# Changes to a minibinder against a Paracoccus protein

The target was the C-type lysozyme inhibitor domain-containing protein from Paracoccus.

Target sequence: MEQRMETLAGDAQDLGPRIRKAGPANPAVPLMKGSVMIRATVALLALSTPLLAEDLTLPLDPGVKAETITARYSCNGGAPFEVRYINAGENSLALVPVAGASRIFVSTVSASGARYVSGALEWWSKGDDATLIDTMDEAATQQCVAAPA

Starting binder: DELDEFTEEELESFDNFELFQRFVSRLSPDVEVEVYDDPEGNPMLNVFFGVTERQRRMIRALQREFERRQ

Modelled complex:
């Protein structure tokens, strides 16, 4: 799943002094005797953050034509994946696999093609082509083309 | 509260899907989405979230707004 691992490349930040918070570093745990803690073997397996499952049921207005369209893409010559578009009248979403998770992108204005945003990421589709743009790291931009089923 | 970022005029102007779109753009969550008709033929969108506790409160606020509009 998405790892919260920020690569700590920022350790050399020159932002002036700051108070290091006495953090939640397992202060009472490291020296427990007799393996009472089981050494957090479970914690080693918990690289994924525990998430709560929650669902939302949204009634659409009567007369809204809602449809799901699936398209396949290959980006930078990589393995194909599916993007699901959910269209409800003038509004649309794109579900795009990013880092092994189905991430929701929301339609926004575009002069050409269809543009969707999700945080710092943009999914831009036009014809059979698409681009996954990371606005915080444009070198990571992926060029995508339609892929056969 | 969690919907305080929208004015009353904005909430009145958004249909349910528009409100949903604007809400989820803040979460960038890992989701699955399903479109279906309920047994009475009404179109429905169901969204499954993997969320933190804070995000759960936000989703529940949105659910209450959808129920209010009914």
């Amino acid at each position: 799943m998405e790892q919260r691992m920020e690569t700590l490349a920022g350790d050399a930040q020159d932002l002036g002094p700051r108070i290091r918070k006495a953090g939640p570093a397992n202060p009472a745990v490291p020296l427990m005797k007799g393996s009472v803690m089981i050494r957090a073997t479970v914690a080693l397996l918990a690289l994924s953050t525990p998430l709560l499952a929650e669902d939302l049921t949204l009634p659409l207005d009567p007369g809204v034509k809602a449809e799901t369209i699936t398209a396949r893409y290959s980006c930078n010559g990589g393995a194909p994946f599916e993007v699901r578009y959910i269209n409800a009248g003038e509004n649309s979403l794109a579900l795009v696999p990013v880092a092994g998770a189905s991430r929701i992108f929301v339609s926004t204005v575009s002069a050409s093609g269809a543009r969707y945003v999700s945080g710092a990421l943009e999914w831009w589709s036009k014809g059979d082509d698409a681009t996954l743009i990371d606005t915080m790291d444009e070198a990571a931009t992926q060029q995508c083309v339609a892929a056969p089923a | 509260d969690e919907l305080d970022e929208f004015t009353e005029e904005e909430l009145e102007s958004f249909d349910n899907f528009e409100l949903f779109q604007r809400f989820v753009s803040r979460l960038s969550p890992d989701v699955e989405v399903e479109v279906y008709d309920d047994p009475e033929g009404n179109p429905m969108l169901n969204v499954f979230f993997g969320v933190t506790e804070r995000q759960r409160r936000m989703i529940r606020a949105l659910q209450r707004e959808f129920e209010r509009r009914q």

Every structure and outcome here was a computed prediction, with no experimental confirmation.

## Gln21Glu

Gln21, in the binder's second helix, touched target Asn91 and Val106 and hydrogen-bonded to Ser107 and the Ser92 backbone. With Gln21Glu, predicted affinity stayed about where it was, and the starting design remained the running best. Glutamate retained only the Val106 contact, suggesting that those hydrogen bonds contributed little.

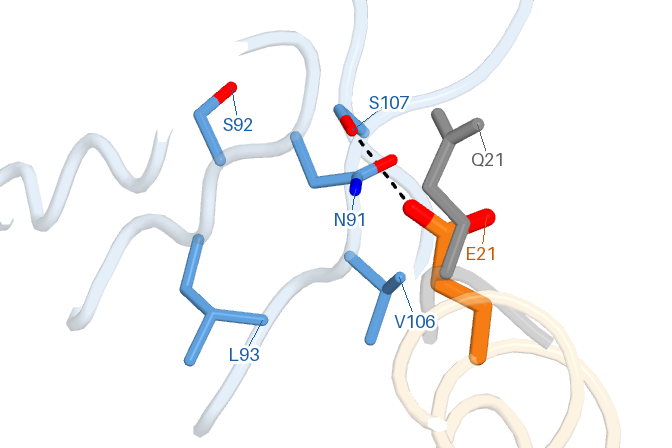
Gln21Glu, with the old side chain gray, the new one orange, and target Asn91, Ser92, Val106 and Ser107 blue. These views use one predicted model apiece and draw its polar contacts as dashes; the text follows the consensus of the predictions, so the two can differ.

## Ser25Gln and Pro29Ala

Binder Ser25, in helix 2, grazed target Val106 and Gly119, while loop residue Pro29 brushed target Ser102 through Ile104. Predicted binding improved, and both changes were kept. The binder shifted, bringing its Gln25 against target Val117 and its Val31 against target Arg103. Glutamine's longer reach may have helped, though neither change was tested alone.

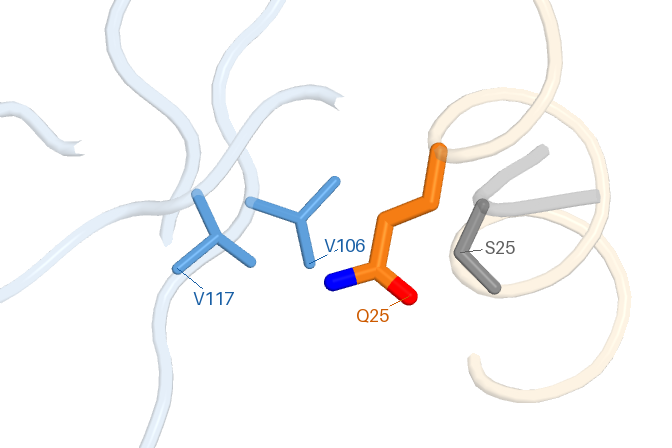
Ser25Gln beside target Val106 and Val117.

## Val24Leu, Phe49Glu and Arg56Lys

In the binder, Val24 of helix 2 skimmed target Ile104 and Val106, Phe49 of strand 2 paired backbones with target Glu54, and Arg56 of helix 3 lay against target Leu52 and Glu54. This mutant was predicted to bind far more loosely and was dropped. It could not be placed reliably on the target. Repulsion between the new glutamate and target Glu54 was one possible cause.

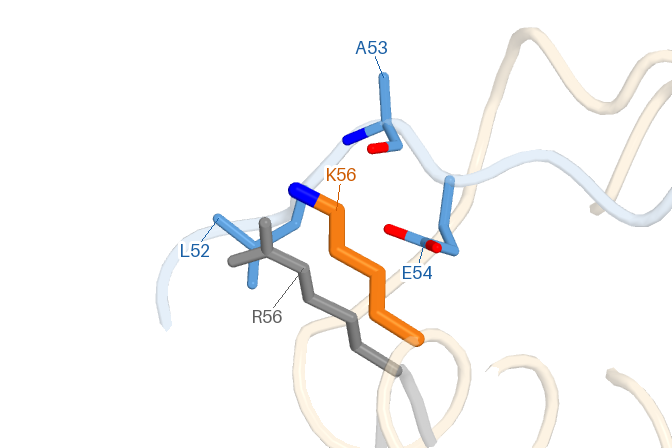
Arg56Lys, with the mutant overlaid on the earlier pose, near target Leu52, Ala53 and Glu54.

## Gly50Leu

Gly50, in binder strand 2, scarcely reached target Leu51 and Leu52. With Gly50Leu, the modelled binder appeared to bind more tightly and became the running best. The new side chain rested on both leucines, probably burying hydrophobic surface that glycine could not cover.

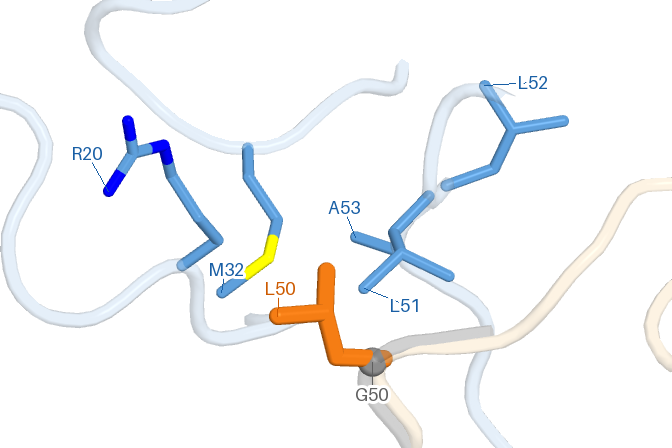
Gly50Leu near target Leu51 and Leu52, with the old binder overlaid on the new pose.

## Gln25Glu and Glu53Ile

Binder Gln25 touched target Val117 and shared a backbone hydrogen bond with Gly119; Glu53, in binder helix 3, leaned on target Leu52. Computed affinity was essentially unchanged, and neither change was kept. Glu25 preserved the backbone bond but lost Val117, while Ile53 still met Leu52. Both positions seemed tolerant, unless opposing effects cancelled.

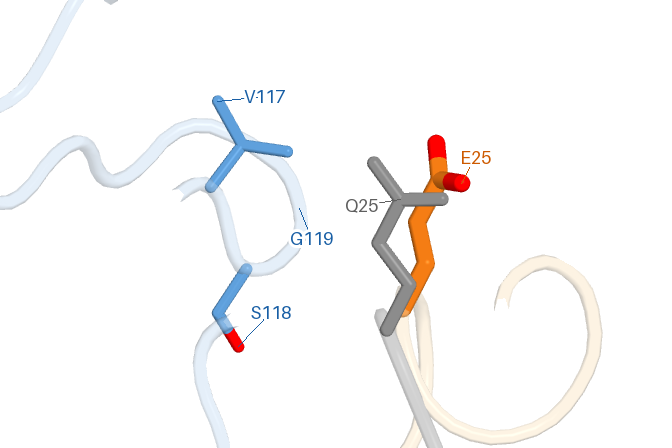
Gln25Glu beside target Val117, Ser118 and Gly119.

## Leu50Asn and Gln63Met

Binder Leu50 covered target Leu51 and Leu52, and Gln63, in binder helix 3, touched target Leu56 and hydrogen-bonded to the Thr57 backbone. Predicted binding worsened, so the running best stood. Asn50 lost Leu52, Met63 lost the hydrogen bond, and binder Phe49 came away from Leu56. Either reduced hydrophobic burial or the missing bond could have been responsible.

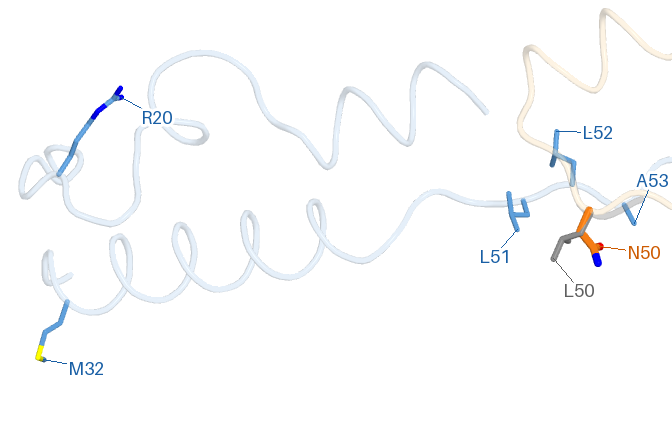
Leu50Asn near target Leu51, Leu52 and Ala53.

## Asn16Leu and Ala29Pro

Asn16, in binder helix 2, only brushed target Leu58, as binder Ala29 did target Ser102 and Arg103. The mutant was predicted to bind more loosely and was set aside. Leu16 found no consistent partner, Pro29 grazed only Ser102, and target Leu93 exchanged binder Phe20 for Leu45 amid other rearrangements. The contacts offered no clear explanation, although both comparisons at position 29 favored the design carrying alanine.

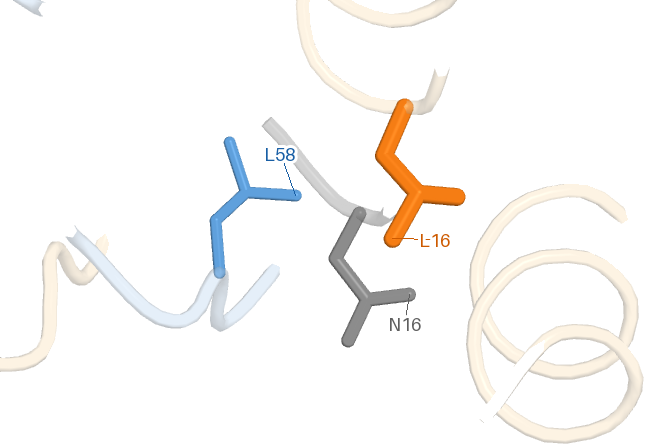
Asn16Leu beside target Leu58.

## Arg26Leu, Leu45Phe and Leu62Val

Arg26, in binder helix 2, had no stable target contact. Leu45, in binder strand 2, paired backbones with target Leu58 and touched it and Leu60, while Leu62, in binder helix 3, met target Leu56. In the prediction, this mutant appeared to bind far less tightly and was discarded. Yet those contacts survived, Leu26 stayed clear of the target, and Phe45 additionally reached target Ile86 and Leu93. Crowding by the ring or a destabilized helix was conceivable, but the contacts did not explain the loss.

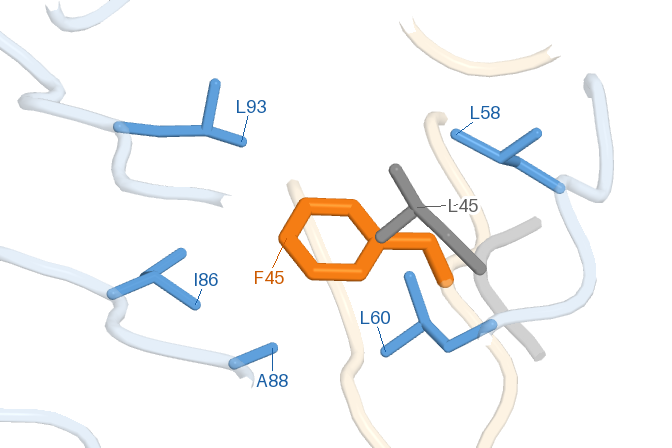
Leu45Phe among target Leu58, Leu60, Ile86 and Leu93.

## Phe20Ile and Val51Thr

Phe20, in binder helix 2, sat against target Leu56, Leu58 and Leu93; Val51, in binder strand 2, paired backbones with target Leu52. With these changes, predicted affinity fell, and neither was kept. Thr51 added a hydrogen bond to the Leu52 backbone, but Ile20 made only glancing contacts, and binder Leu50 and Glu53 left Leu52. The smaller isoleucine probably underfilled the leucine patch, though threonine may have shared the cost.

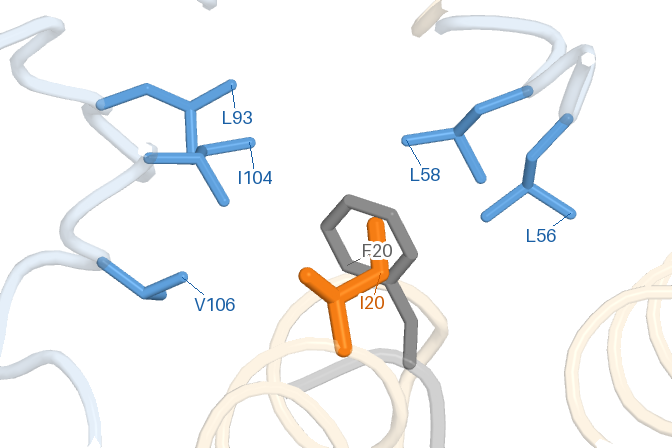
Phe20Ile among target Leu56, Leu58, Leu93 and Val106.

## Asp30Pro and Val31Ala

Binder loop residue Asp30 touched target Ala101 and hydrogen-bonded to the Ser102 backbone. Val31, in binder strand 1, paired backbones with Ser102 and touched target Ile104. Modelled binding improved, and both changes were carried forward. Pro30 gave up its predecessor's hydrogen bond, the pair's other contacts persisted, and binder Gln25 and Val33 gained target Val106 and Ile104, respectively. A stiffer loop or a smaller side chain may have allowed a closer fit.

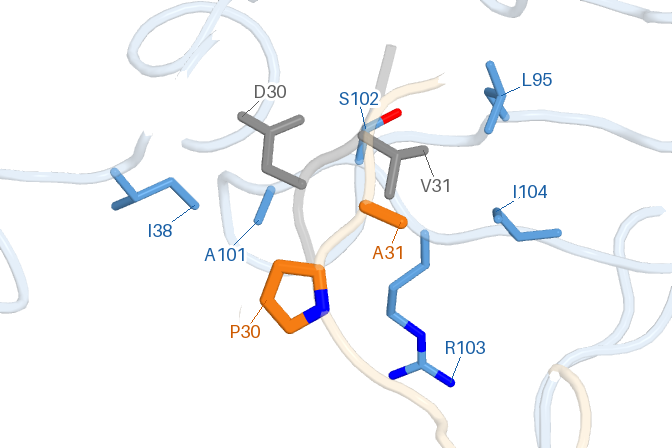
Val31Ala and Asp30Pro beside target Ala101, Ser102, Arg103 and Ile104.

## Phe17Trp, Ser28Gln, Asn46His and Arg56Ala

Phe17, in binder helix 2, contacted target Leu60, Ala88, Asn91 and Leu93. Elsewhere on the binder, loop residue Ser28 skimmed target Arg103, Ser118 and Gly119, Asn46 in strand 2 hydrogen-bonded to target Thr57, and Arg56 lay on target Leu52 and Glu54. The mutant was predicted to bind more tightly and became the running best.

Trp17 traded Ala88 for target Leu58 and hydrogen-bonded to Asn91. Gln28 settled on Arg103, His46 met target Asp55, and Ala56 retained Glu54. Binder Gln25 gained bonds to the target's Val117 and Gly119 backbones, and binder Asp15 no longer sat near the like charge of target Asp61. The larger ring plausibly helped, but its share could not be separated.

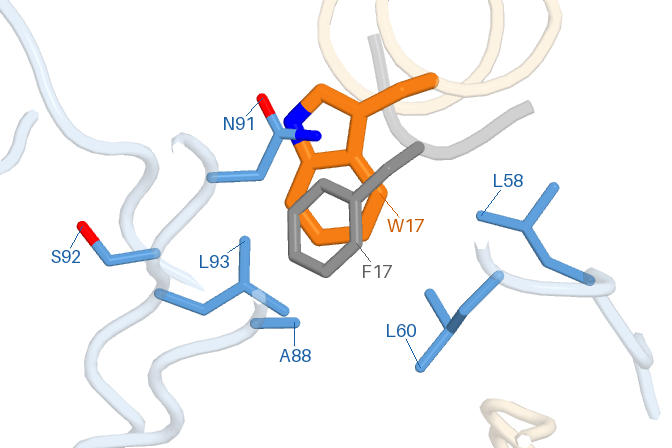
Phe17Trp among target Leu58, Leu60, Asn91 and Leu93.

## Trp17Phe, Leu50Pro and Ala56Arg

Binder Trp17 engaged target Leu58, Leu60, Asn91 and Leu93, while binder Leu50 and Ala56 touched target Leu51 and Glu54, respectively. With these changes, the modelled binder appeared to bind far less tightly, and none was kept. Phe17 lost Leu58 and the Asn91 hydrogen bond, and Pro50 hardly reached the target. Arg56 gained a salt bridge to Glu54, but binder Glu32 lost one to target Arg84. Proline, which lacks a backbone NH and suits strands poorly, may have compounded the loss of tryptophan.

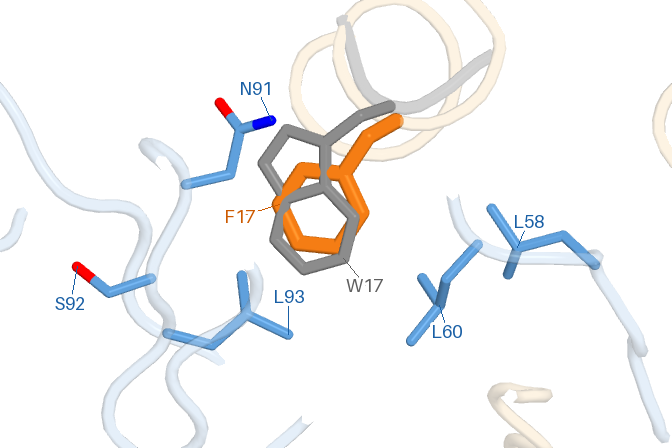
Trp17Phe near target Leu58, Leu60, Asn91 and Leu93, with the old binder overlaid on the new pose.

## Tyr36Ile, Leu45His and Leu50Gln

Tyr36, in binder strand 1, grazed target Thr57; binder Leu45 met target Leu58 and Leu60, and binder Leu50 met target Leu51. Predicted affinity stayed roughly level, leaving the running best in place. Ile36 had no lasting contact, His45 retained both leucines and its backbone pairing, and Gln50 touched the target only lightly. Leucine therefore seemed dispensable at both positions in this background.

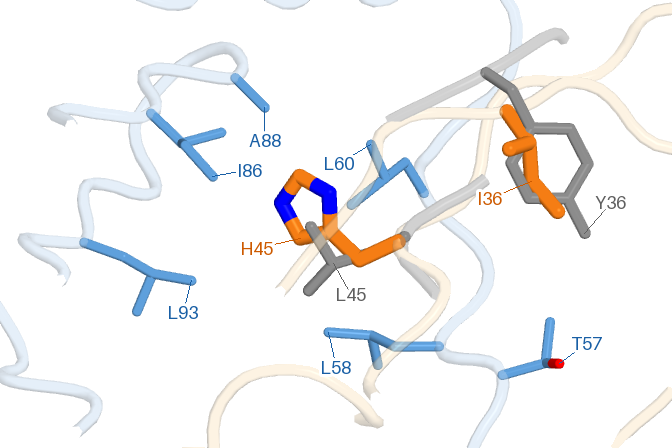
Leu45His and Tyr36Ile near target Thr57, Leu58 and Leu60.

## Trp17Ser, Ala29Trp, Phe48Gln and Phe66Ser

On the binder, Trp17 covered target Leu58, Leu60, Asn91 and Leu93, and Ala29 brushed target Ser102 and Arg103. Phe48 in strand 2 lay on target Asp55, and Phe66 in helix 3 on target Leu56 and Leu58. Computed binding worsened, and the mutant was dropped. Ser17 left the leucines, while Ser66 and Trp29 made only marginal contacts. Hydrogen bonds from Ser17 to Asn91 and Gln48 to Asp55 apparently could not make up for the lost aromatic packing.

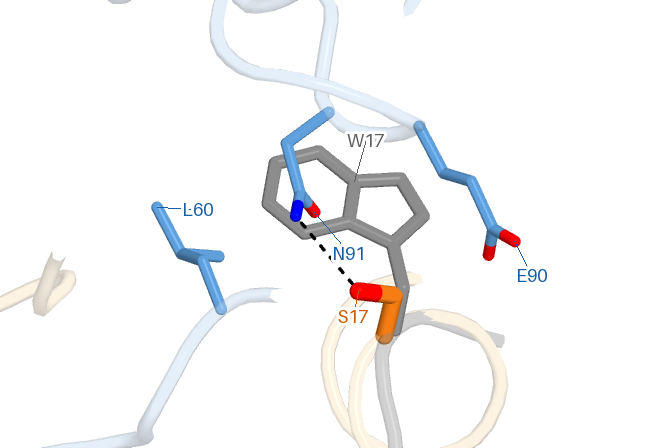
Trp17Ser near target Leu60, Glu90 and Asn91, with the old binder overlaid on the new pose.

## Ile59Val

Ile59, in binder helix 3, touched target Glu54 and Leu56. The mutant was predicted to bind much like the running best and was not adopted. Valine, one carbon smaller, lost Leu56, perhaps cheaply because other binder residues also covered it.

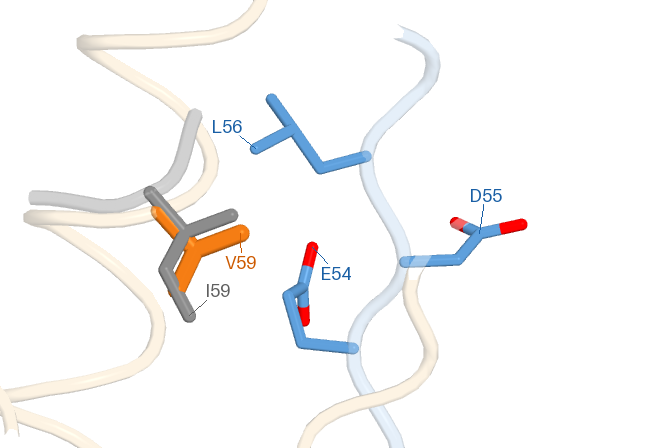
Ile59Val beside target Glu54, Asp55 and Leu56.

## Val35Pro, Val47Ile and Gln63Asn

Val35, in binder strand 1, touched target Ala66 and Ile86, and Val47, in binder strand 2, paired backbones with target Leu56. Binder Gln63 touched Leu56 and bonded to the target's Thr57 backbone. With these changes, the binder appeared in the prediction to bind more tightly, and all were kept. Pro35 retained only Ala66, Ile47 added packing against Leu56, and Asn63 bonded to the backbones of both target Asp55 and Thr57. Together these may have tightened the fit around Leu56, although binder Trp17 lost its hydrogen bond to target Asn91.

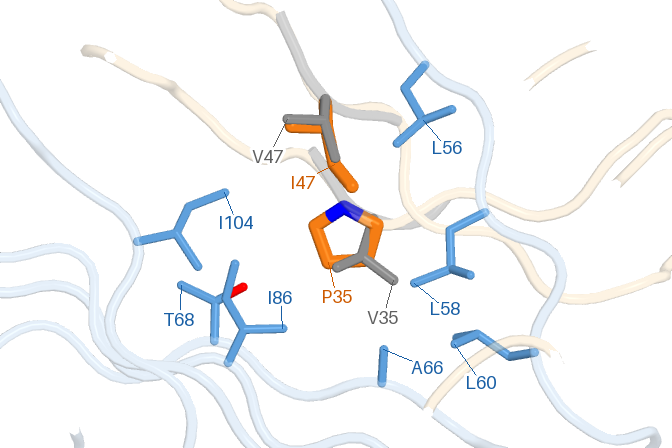
Val47Ile and Val35Pro near target Leu56, Ala66 and Ile86.

## The resulting design and the target's preferences

That last mutant was the best overall, with predicted binding far better than the starting design's and a confidently modelled interface.

Final binder: DELDEFTEEELESFDNWELFQRFVQRLQAPAEVEPYDDPEGNPMLHIFFLVTERQARMIRALNREFERRQ

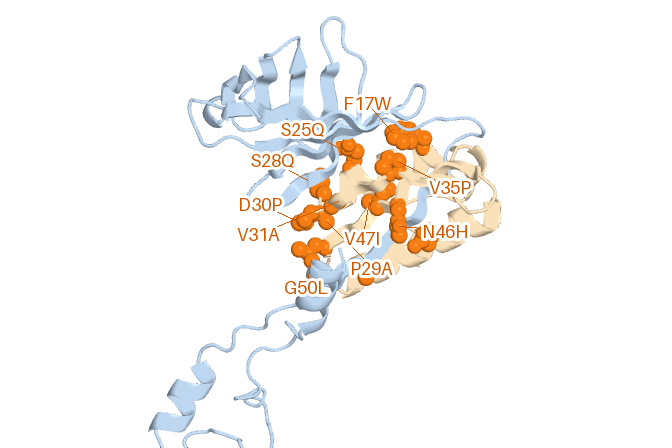
The final complex, with the target pale blue, the binder pale orange, and side chains that differ from the start as orange spheres.

The predictions favored a binder that paired strands with the target and covered the neighboring hydrophobic surface. Binder positions 43, 45, 47, 49 and 51 made backbone bonds along target Leu60 to Leu52, and position 31 to target Ser102. Large aromatics suited the patch formed by target Leu56, Leu58, Leu60 and Leu93: tryptophan at binder position 17 and phenylalanine at 20, 49 and 66, supported by isoleucine at 47.

Around that core, the favored binder had amide side chains at 25 and 63 to reach the target backbone, Ala29, Pro30 and Ala31 leading into strand 1, and complementary charges facing target Arg84 and Glu54. Leucine for glycine at 50 was the only gain traced to a single change, and glutamine was later tolerated there.

The predictions argued against shrinking the binder's aromatics, placing glutamate at 49 or proline at 50, and combining a bulkier 45 with a smaller 62. Each of those cautions remained an inference from mutants carrying several changes.